Researcher: The target is a phosphatidylethanolamine-binding protein from Sordariomycetes: MSQVTKSFEEHNIIPDVLPAGTQVPHNLGIHWPKVNLRAPGDRLHRDEVQETPTITTDLKPKDADTQEYVLLMVDPDLTHYNDRTFGQVRHWLVPKVKLSSDGNVSINQAATISPYVGPAPLAAHLVVGESRPSRYTFLLLKHRTAGPPAVLDPDTLKAHYEGDAGQFGGEMQNVIDRMGFDTAVFMQKNGLEVVAGTFMFVEGNVKSTLANAGLLATGVAQKVAGQ

The starting binder is a nanobody, numbered sequentially rather than by an antibody scheme: DVQLVESGGGLVQPGGSLRLSCAASGFPNYLLIMGWFRQAPGKEREFIGGILLIFNAFYYAVSVKGRFTISRDNSKNTLYLQMNSLRPEDTAVYYCAARVYNFPRPTKGSDYWGQGTLVTVSS

The two are predicted to dock like this:
């Protein structure tokens, strides 16, 4: 069992995101200008992980020019740990990803289905006075079949995962489309299996707000609604 | 019961400012989307701007971007529309609206509308 698989089981990413019994044999490194996610479970600050990162992996492809992968980032913790009421939020989805022999993961911007959206604070549902870091999960996926891979085009995916923004359409429609995601179902329907992954905890504004306000230093704990 | 109550409409001169409020009550701990629409006489209802609450993400129609600002007071469960540099073509009934979903697989959200508040921009 790889260290990634052990960490995913220890933190319930298996089974909350990936089916029970899933093996995650390889690691992903995620790199922003100021910080790096180097090991599963690293704790990172929200302000430093907003730009689109670059990706590395210890996976060595047999034919880097021909094998294509799918990169996926999800947040399973919109409300509470193990609360699946709202599904997962899809933060990033890129098909046609290639690996180089030096471990770099090449993103095809023109093929991107869901551009990177960094972790955001929970605006509508916060537990006052409690820190609740989400398990932002990054996955590299591979097609299981030897034949042509399932088509992951934007129009087909949009039709399947389109949310209903009603009268609010436009750019809100695109964000609504990211909600209610189910990674295991997505993998099954598209013939995908995970080959590498990692995750991070992202510290929220609620924890930083309490520290900045000095509420704990006075010996009187005050809960802050909506932070 | 979910309710949305607008206030703050009135008569204002061109170039003036006005602040609308939308008080929301009867909602669960969360709303998915809140926003503002307007309807001028003889015209179809127009989206002004909105917020996707769980992302704290704000969106604006091109016609009002830079002049109108949406803000929120979570302690009062109130959405505001600050309207600056008002023009006669901003004359309309302004509506607060909300959309709430039953996750994880709603086929359609539930829409809620306020009664509207009249804004008249005239010299």
């Amino acid at each position: 069992m790889s260290q990634v698989t052990k960490s995913f089981e220890e933190h319930n990413i298996i089974p909350d995101v990936l089916p029970a019994g899933t093996q995650v044999p390889h690691n992903l490194g995620i790199h922003w200008p100021k910080v790096n996610l180097r090991a599963p479970g690293d704790r990172l600050h929200r302000d430093e992980v907003q730009e689109t990162p670059t990706i590395t992996t210890d996976l060595k492809p047999k034919d880097a020019d021909t094998q294509e992968y799918v990169l996926l980032m999800v947040d399973p913790d919109l409300t509470h740990y193990n609360d699946r009421t709202f599904g997962q939020v899809r933060h990033w989805l890129v098909p046609k990803v290639k690996l180089s022999s030096d471990g770099n993961v090449s993103i095809n911007q023109a093929a991107t289905i869901s551009p990177y959206v960094g972790p955001a604070p929970l605006a509508a549902h916060l537990v006052v006075g409690e820190s609740r870091p989400s398990r932002y999960t990054f996955l590299l996926l591979k097609h299981r079949t030897a034949g042509p891979p399932a088509v992951l085009d934007p129009d087909t995916l949009k039709a399947h995962y389109e949310g209903d923004a009603g009268q609010f359409g436009g750019e809100m429609q695109n964000v609504i489309d990211r909600m209610g995601f189910d990674t295991a179902v997505f993998m099954q329907k598209n013939g995908l299996e995970v080959v590498a992954g990692t995750f991070m905890f992202v510290e929220g504004n609620v924890k930083s707000t309490l520290a900045n306000a000095g509420l704990l230093a006075t010996g009187v704990a005050q809960k802050v609604a909506g932070q | 019961d979910v309710q949305l109550v607008e206030s703050g409409g009135g008569l204002v001169q061109p170039g003036g400012s006005l602040r609308l409020s939308c008080a929301a009550s009867g909602f669960p701990n969360y709303l998915l989307i809140m926003g503002w629409f307007r309807q001028a006489p003889g015209k179809e209802r127009e989206f002004i701007g909105g917020i996707l609450l769980i992302f704290n993400a704000f969106y604006y129609a091109v016609s009002v971007k830079g002049r109108f600002t949406i803000s929120r007071d979570n302690s009062k469960n109130t959405l505001y529309l600050q309207m600056n540099s008002l023009r006669p073509e901003d004359t309309a009934v302004y509506y607060c609206a909300a959309r709430v979903y039953n996750f994880p697989r709603p086929t359609k959200g539930s829409d809620y509308w306020g009664q509207g508040t009249l804004v008249t921009v005239s010299s």

Where does it sit?

Modeller: It covers the target's helical residues Glu171, Met172, Val175 and Ile176, along with loops bearing Leu78, Phe86, Phe168 and Met179. All three binding loops, the CDRs, meet this largely hydrophobic surface, and the binder's framework residues Phe37 and Phe47 lie against target Phe168. Every structure and outcome here is a prediction, with no experimental measurement behind it.

Researcher: What about isoleucine 54 to proline in CDR2, with proline 104 to glutamine and glycine 109 to lysine in CDR3? Ile54 rests on target Leu78 and Met179, Pro104 grazes target Arg84, Thr85 and Phe86, and Gly109 brushes target Asp164.

Modeller: The modelled interface improves, and this design becomes the running best. The binder repositions, with Pro54 against target Leu78 and Phe86, Gln104 against target Arg84, and Lys109 without a lasting partner. Binder Leu32 also reaches Phe86. Better coverage of that target loop may help, but no single replacement can take the credit.

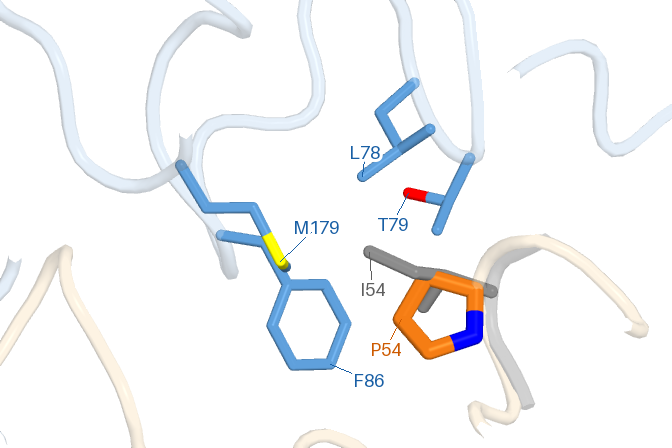
Isoleucine 54 to proline, with the old binder overlaid on the new pose: old side chain gray, new one orange, and target Leu78, Thr79, Phe86 and Met179 blue. In every panel, a dashed line is a polar contact in that particular model; the discussion ignores those that don't recur across predictions.

Researcher: Next are isoleucine 51 to proline, lysine 109 to valine and aspartate 111 to asparagine. Ile51 in CDR2 skims target Met172, Lys109 has no regular partner, and Asp111 in CDR3 skims target Gln167 and Phe168.

Modeller: The predicted effect is strongly negative, and the binder cannot be placed reliably. Proline might disrupt the backbone leading into CDR2, though the replacements cannot be separated.

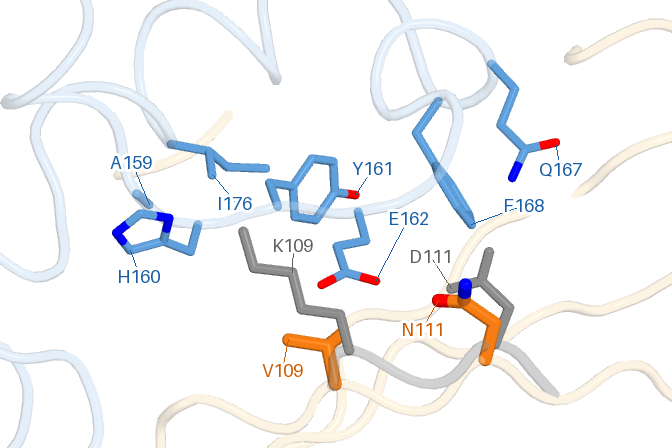
Aspartate 111 to asparagine and lysine 109 to valine, overlaid on the earlier pose near target Tyr161, Glu162, Gln167 and Phe168.

Researcher: And isoleucine 33 to valine alone? This CDR1 residue lies against target Phe168 and Met172.

Modeller: Predicted affinity rises, making this the running best. Valine keeps both partners while the binder resettles, bringing its Leu32 to target Tyr161 and its Tyr101 to target Ala159 and Gly180. Losing one carbon plausibly lets neighbouring residues sit closer while preserving the hydrophobic contact.

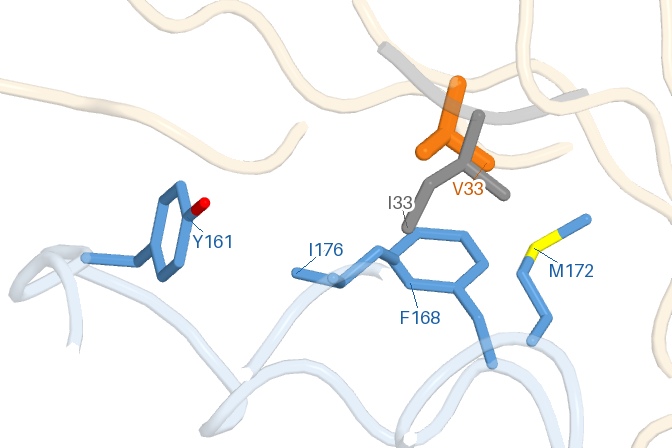
Isoleucine 33 to valine, with target Tyr161, Phe168, Met172 and Ile176.

Researcher: Take tyrosine 30 to valine, proline 54 to asparagine and aspartate 111 to serine. Tyr30 in CDR1 meets target Thr85, Pro54 meets target Leu78 and Phe86, and Asp111 now grazes target Asp164 through Gly166.

Modeller: The modelled interface deteriorates sharply. Val30 and Asn54 touch target Phe86, and Ser111 hydrogen-bonds to target Gln167, but position 54 loses target Leu78 and binder Leu52 leaves target Val175 and Ile176. The hydrogen bond probably cannot repay that lost hydrophobic packing.

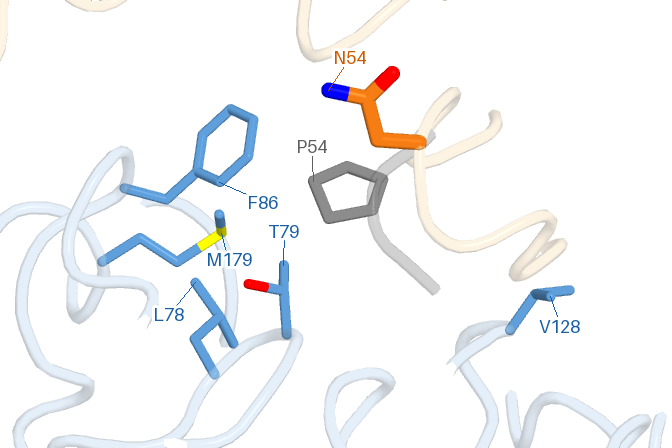
Proline 54 to asparagine, with target Leu78, Thr79, Phe86 and Met179.

Researcher: What does leucine 32 to proline do? This CDR1 leucine contacts target Phe86, Tyr161 and Met179.

Modeller: It is predicted to impair binding severely. Proline keeps Phe86 and Met179 but misses Tyr161, and the binder moves, pulling its Phe55 off target Val175 and Met179. The ring's shorter reach and constrained backbone may both contribute.

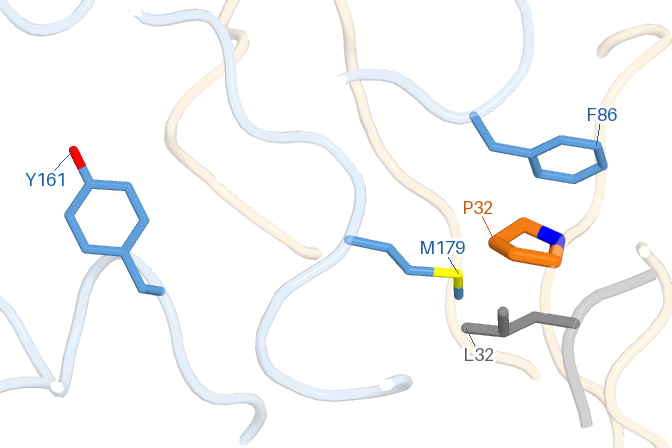
Leucine 32 to proline, with target Phe86, Tyr161 and Met179.

Researcher: Suppose leucine 32 to proline comes with alanine 57 to serine in CDR2 and threonine 107 to tyrosine in CDR3. Unlike Leu32, neither Ala57 nor Thr107 consistently touches the target.

Modeller: Predicted affinity falls far below the running best. Tyr107 finds target Tyr161 and Val185, and Ser57 stays unengaged, but Pro32 retains only target Phe86. The added aromatic contact apparently does not compensate for the changes around CDR1.

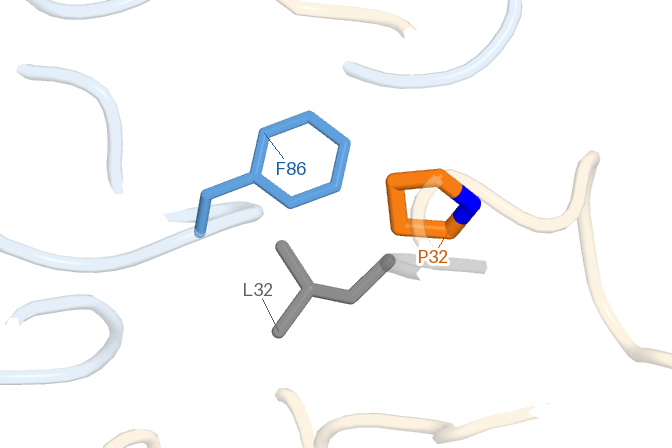
Leucine 32 to proline beside target Phe86, with the old binder overlaid on the new pose.

Researcher: How about tyrosine 59 to valine? This CDR2 ring lies on target Glu171 and Met172.

Modeller: It is predicted to diminish binding greatly, and no dependable arrangement emerges. Valine is probably too short to cover the helix as the ring does.

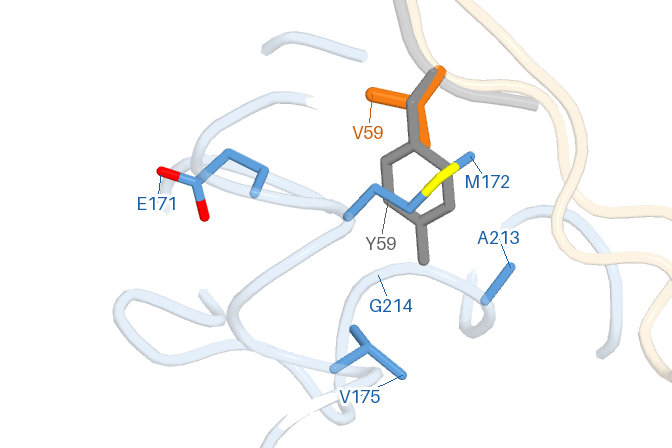
Tyrosine 59 to valine, overlaid on the earlier pose near target Glu171, Met172 and Val175.

Researcher: And tyrosine 59 to arginine, facing those same target residues?

Modeller: The predicted effect is strongly negative. Arginine forms a salt bridge with target Glu171, but no longer lies on Met172, and the binder moves. Together with valine, this suggests that the broad aromatic face matters more here than a complementary charge.

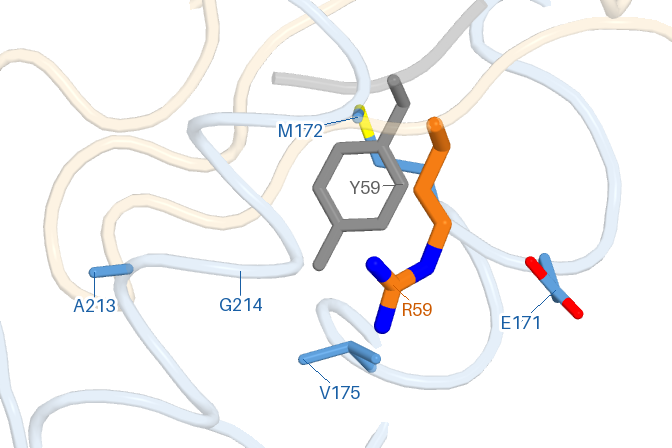
Tyrosine 59 to arginine, with target Glu171, Met172 and Val175.

Researcher: What happens with valine 100 to glutamate? This CDR3 valine only brushes target Tyr161.

Modeller: The modelled interface deteriorates badly. Glutamate finds no stable partner, binder Leu32 and Arg99 both lose target Tyr161, and binder Tyr101 loses target Ala159. Valine may help position its neighbours despite contributing little direct contact.

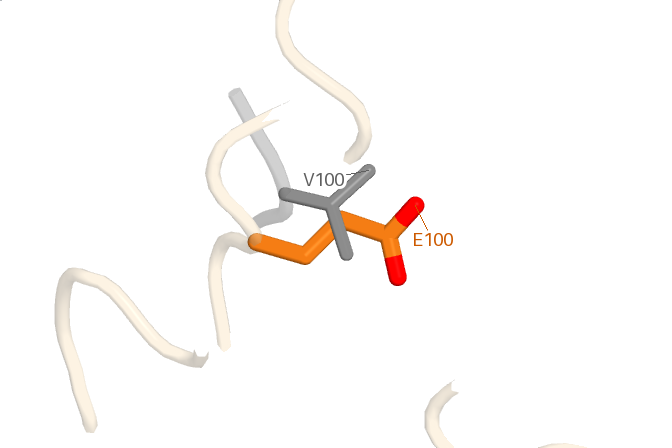
Valine 100 to glutamate, with no target residue near enough to draw.

Researcher: Consider leucine 32 to isoleucine, at the position touching target Phe86, Tyr161 and Met179.

Modeller: Predicted affinity falls steeply. Isoleucine keeps the same partners, and binder Val33 adds target Ile176, so the contacts do not explain the result. Branching nearer the backbone may fit less comfortably.

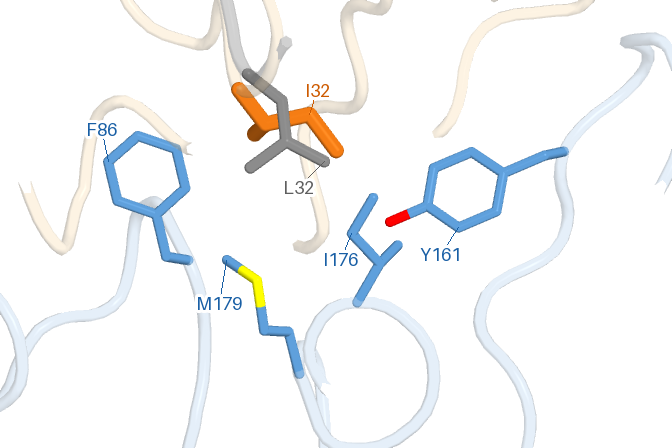
Leucine 32 to isoleucine, with target Phe86, Tyr161, Ile176 and Met179.

Researcher: What about leucine 52 to methionine? Leu52, in CDR2, rests against target Val175 and Ile176.

Modeller: This is predicted to impair binding greatly, leaving the binder's placement uncertain. Methionine is also hydrophobic, but its longer, flexible chain may match the helix less well than branched leucine.

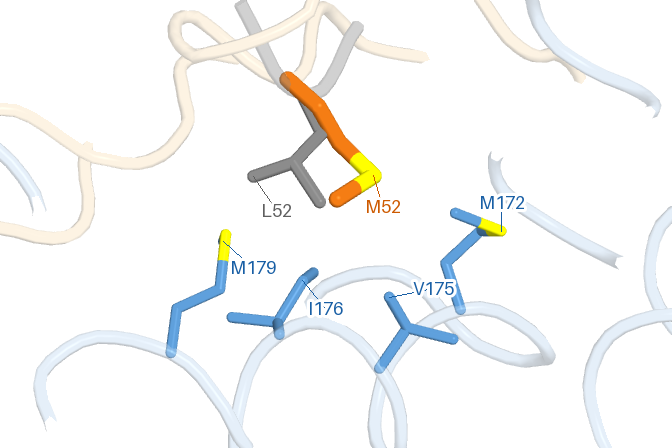
Leucine 52 to methionine, with target Met172, Val175, Ile176 and Met179.

Researcher: Another design combines leucine 31 to isoleucine, leucine 32 to proline and phenylalanine 58 to threonine. Leu31 in CDR1 grazes target Phe86, Leu32 meets target Phe86, Tyr161 and Met179, and Phe58 in CDR2 has no persistent contact.

Modeller: The predicted effect is heavily negative. Ile31 still grazes Phe86 and Thr58 remains unengaged, while Pro32 holds only Phe86. Binder Leu52 loses target Ile176, and binder Pro54 loses target Leu78. Pro32 is a likely contributor, given its effect alone.

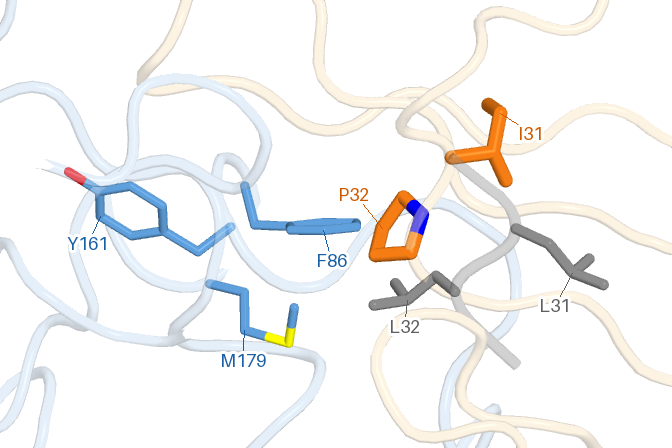
Leucine 32 to proline and leucine 31 to isoleucine, with target Phe86, Tyr161 and Met179.

Researcher: And leucine 52 to tyrosine, where leucine meets target Val175 and Ile176?

Modeller: Predicted affinity falls sharply, with no trustworthy placement to inspect. The ring may crowd the helix. Since methionine also fares poorly, the position seems sensitive to shape.

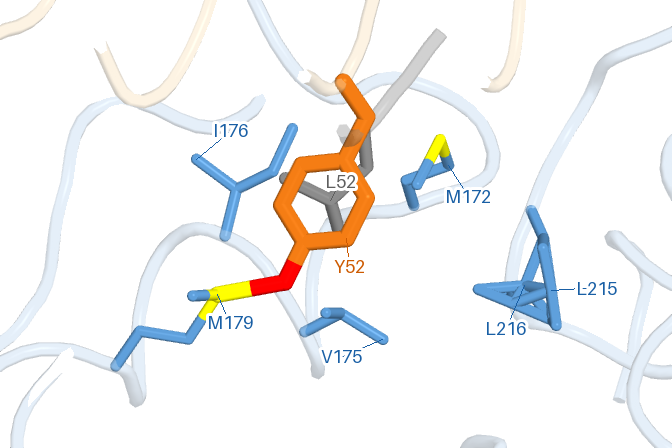
Leucine 52 to tyrosine, with target Met172, Val175, Ile176 and Met179.

Researcher: What does leucine 31 to serine do? The leucine makes only glancing contact with target Phe86.

Modeller: It is predicted to diminish binding substantially. Serine has no consistent partner, binder Leu32 and Arg99 lose target Tyr161, and binder Pro54 loses target Leu78. Leu31 may support the shape of CDR1 in a way that a small polar residue cannot.

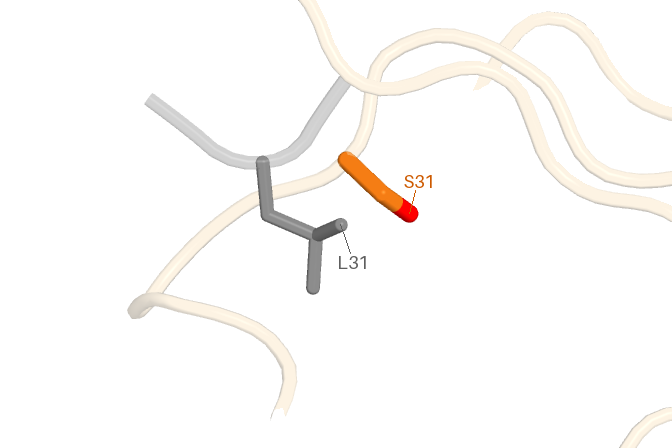
Leucine 31 to serine, with no target residue within drawing range.

Researcher: Now take leucine 52 to valine, proline 54 to phenylalanine and valine 100 to leucine. Leu52 contacts target Val175 and Ile176, Pro54 contacts target Leu78 and Phe86, and Val100 skims target Tyr161.

Modeller: The modelled interface deteriorates greatly. Val52 trades target Val175 for Met172, Phe54 trades target Phe86 for Thr79 and Met179, and Leu100 has no lasting contact. Binder Tyr59 gains a hydrogen bond to the backbone of target Phe168, but binder Leu32 loses target Tyr161. Redistributing bulk seems to unseat the binder, though no replacement is isolated.

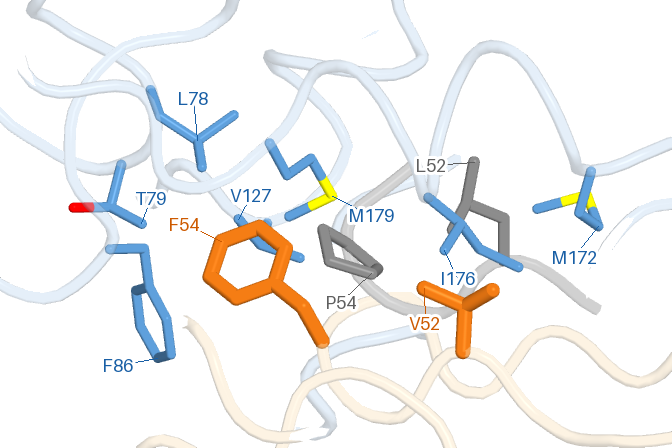
Proline 54 to phenylalanine and leucine 52 to valine, with target Leu78, Thr79, Phe86, Met172, Ile176 and Met179.

Researcher: How does leucine 32 to alanine fare, opposite target Phe86, Tyr161 and Met179?

Modeller: It is predicted to impair binding severely. Alanine reaches only Phe86, binder Val33 loses target Met172, and binder Phe55 loses target Val175 and Met179. A methyl group is probably too small to span the surfaces that leucine connects.

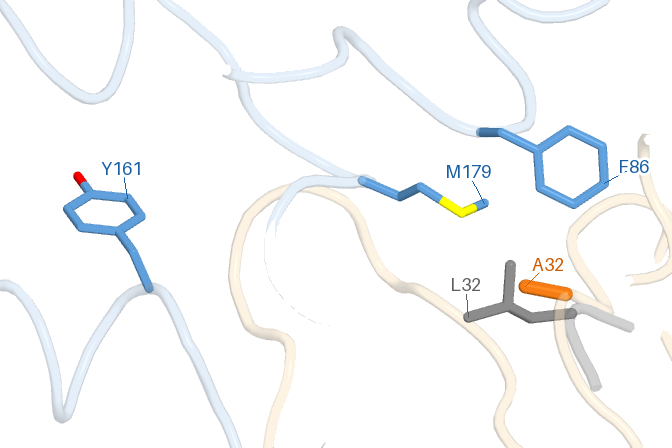
Leucine 32 to alanine, with target Phe86, Tyr161 and Met179.

Researcher: And leucine 32 to proline with arginine 99 to threonine and lysine 108 to serine? Leu32 has those same partners, while in CDR3, Arg99 lies against target Tyr161 and Phe168, and Lys108 brushes target Glu162.

Modeller: The predicted effect is strongly negative, and the arrangement is too uncertain to assign contacts. Shortening both Leu32 and Arg99 might leave target Tyr161 poorly covered, but the individual effects are unresolved.

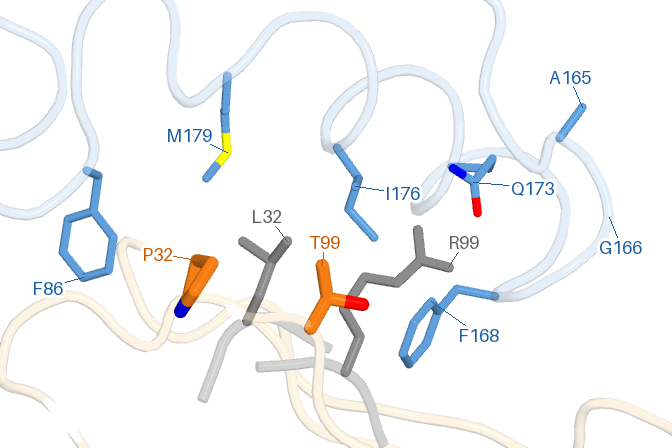
Arginine 99 to threonine and leucine 32 to proline, with target Phe86, Phe168, Ile176 and Met179.

Researcher: Which design is best overall?

Modeller: The one carrying isoleucine 33 to valine, isoleucine 54 to proline, proline 104 to glutamine and glycine 109 to lysine: DVQLVESGGGLVQPGGSLRLSCAASGFPNYLLVMGWFRQAPGKEREFIGGILLPFNAFYYAVSVKGRFTISRDNSKNTLYLQMNSLRPEDTAVYYCAARVYNFQRPTKKSDYWGQGTLVTVSS

Its predicted binding is far better than the starting design's, with moderate confidence in the interface.

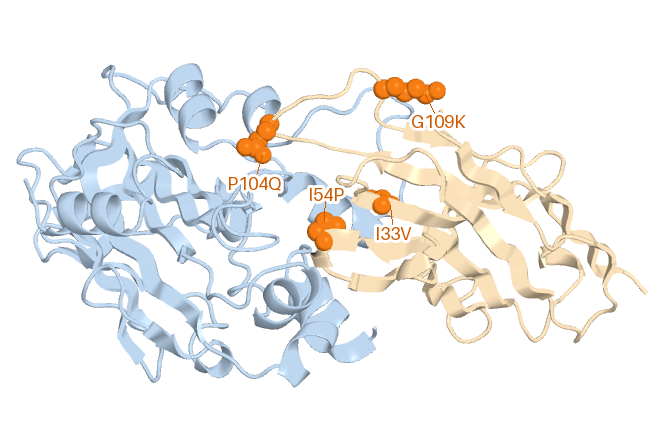
The whole final complex, with the target pale blue, the binder pale orange and side chains that differ from the start as orange spheres.

Researcher: What does this target want from a binder?

Modeller: The predictions favor closely fitted hydrophobic side chains. In CDR1, that means Leu32 spanning target Phe86, Tyr161 and Met179, and compact Val33 against target Phe168 and Met172. In CDR2, it means Leu52 on target Val175 and Ile176, and aromatic Tyr59 on target Glu171 and Met172. Binder Pro54 and Gln104 fit the target's loops, although their support comes only from a combined replacement.

The model also surrounds target Phe168 with binder Phe37, Phe47, Ala97 and Arg99, sets binder Phe55 on target Leu78, Val175 and Met179, and places binder Tyr101 and Phe103 against target Phe86. None of those binder positions is varied alone.

The predictions disfavor shrinking or rebranching Leu32, lengthening Leu52, and giving up the Tyr59 ring, even for a salt bridge. They also favor keeping the binder's Leu31 and Val100 nonpolar, despite how little either touches the target.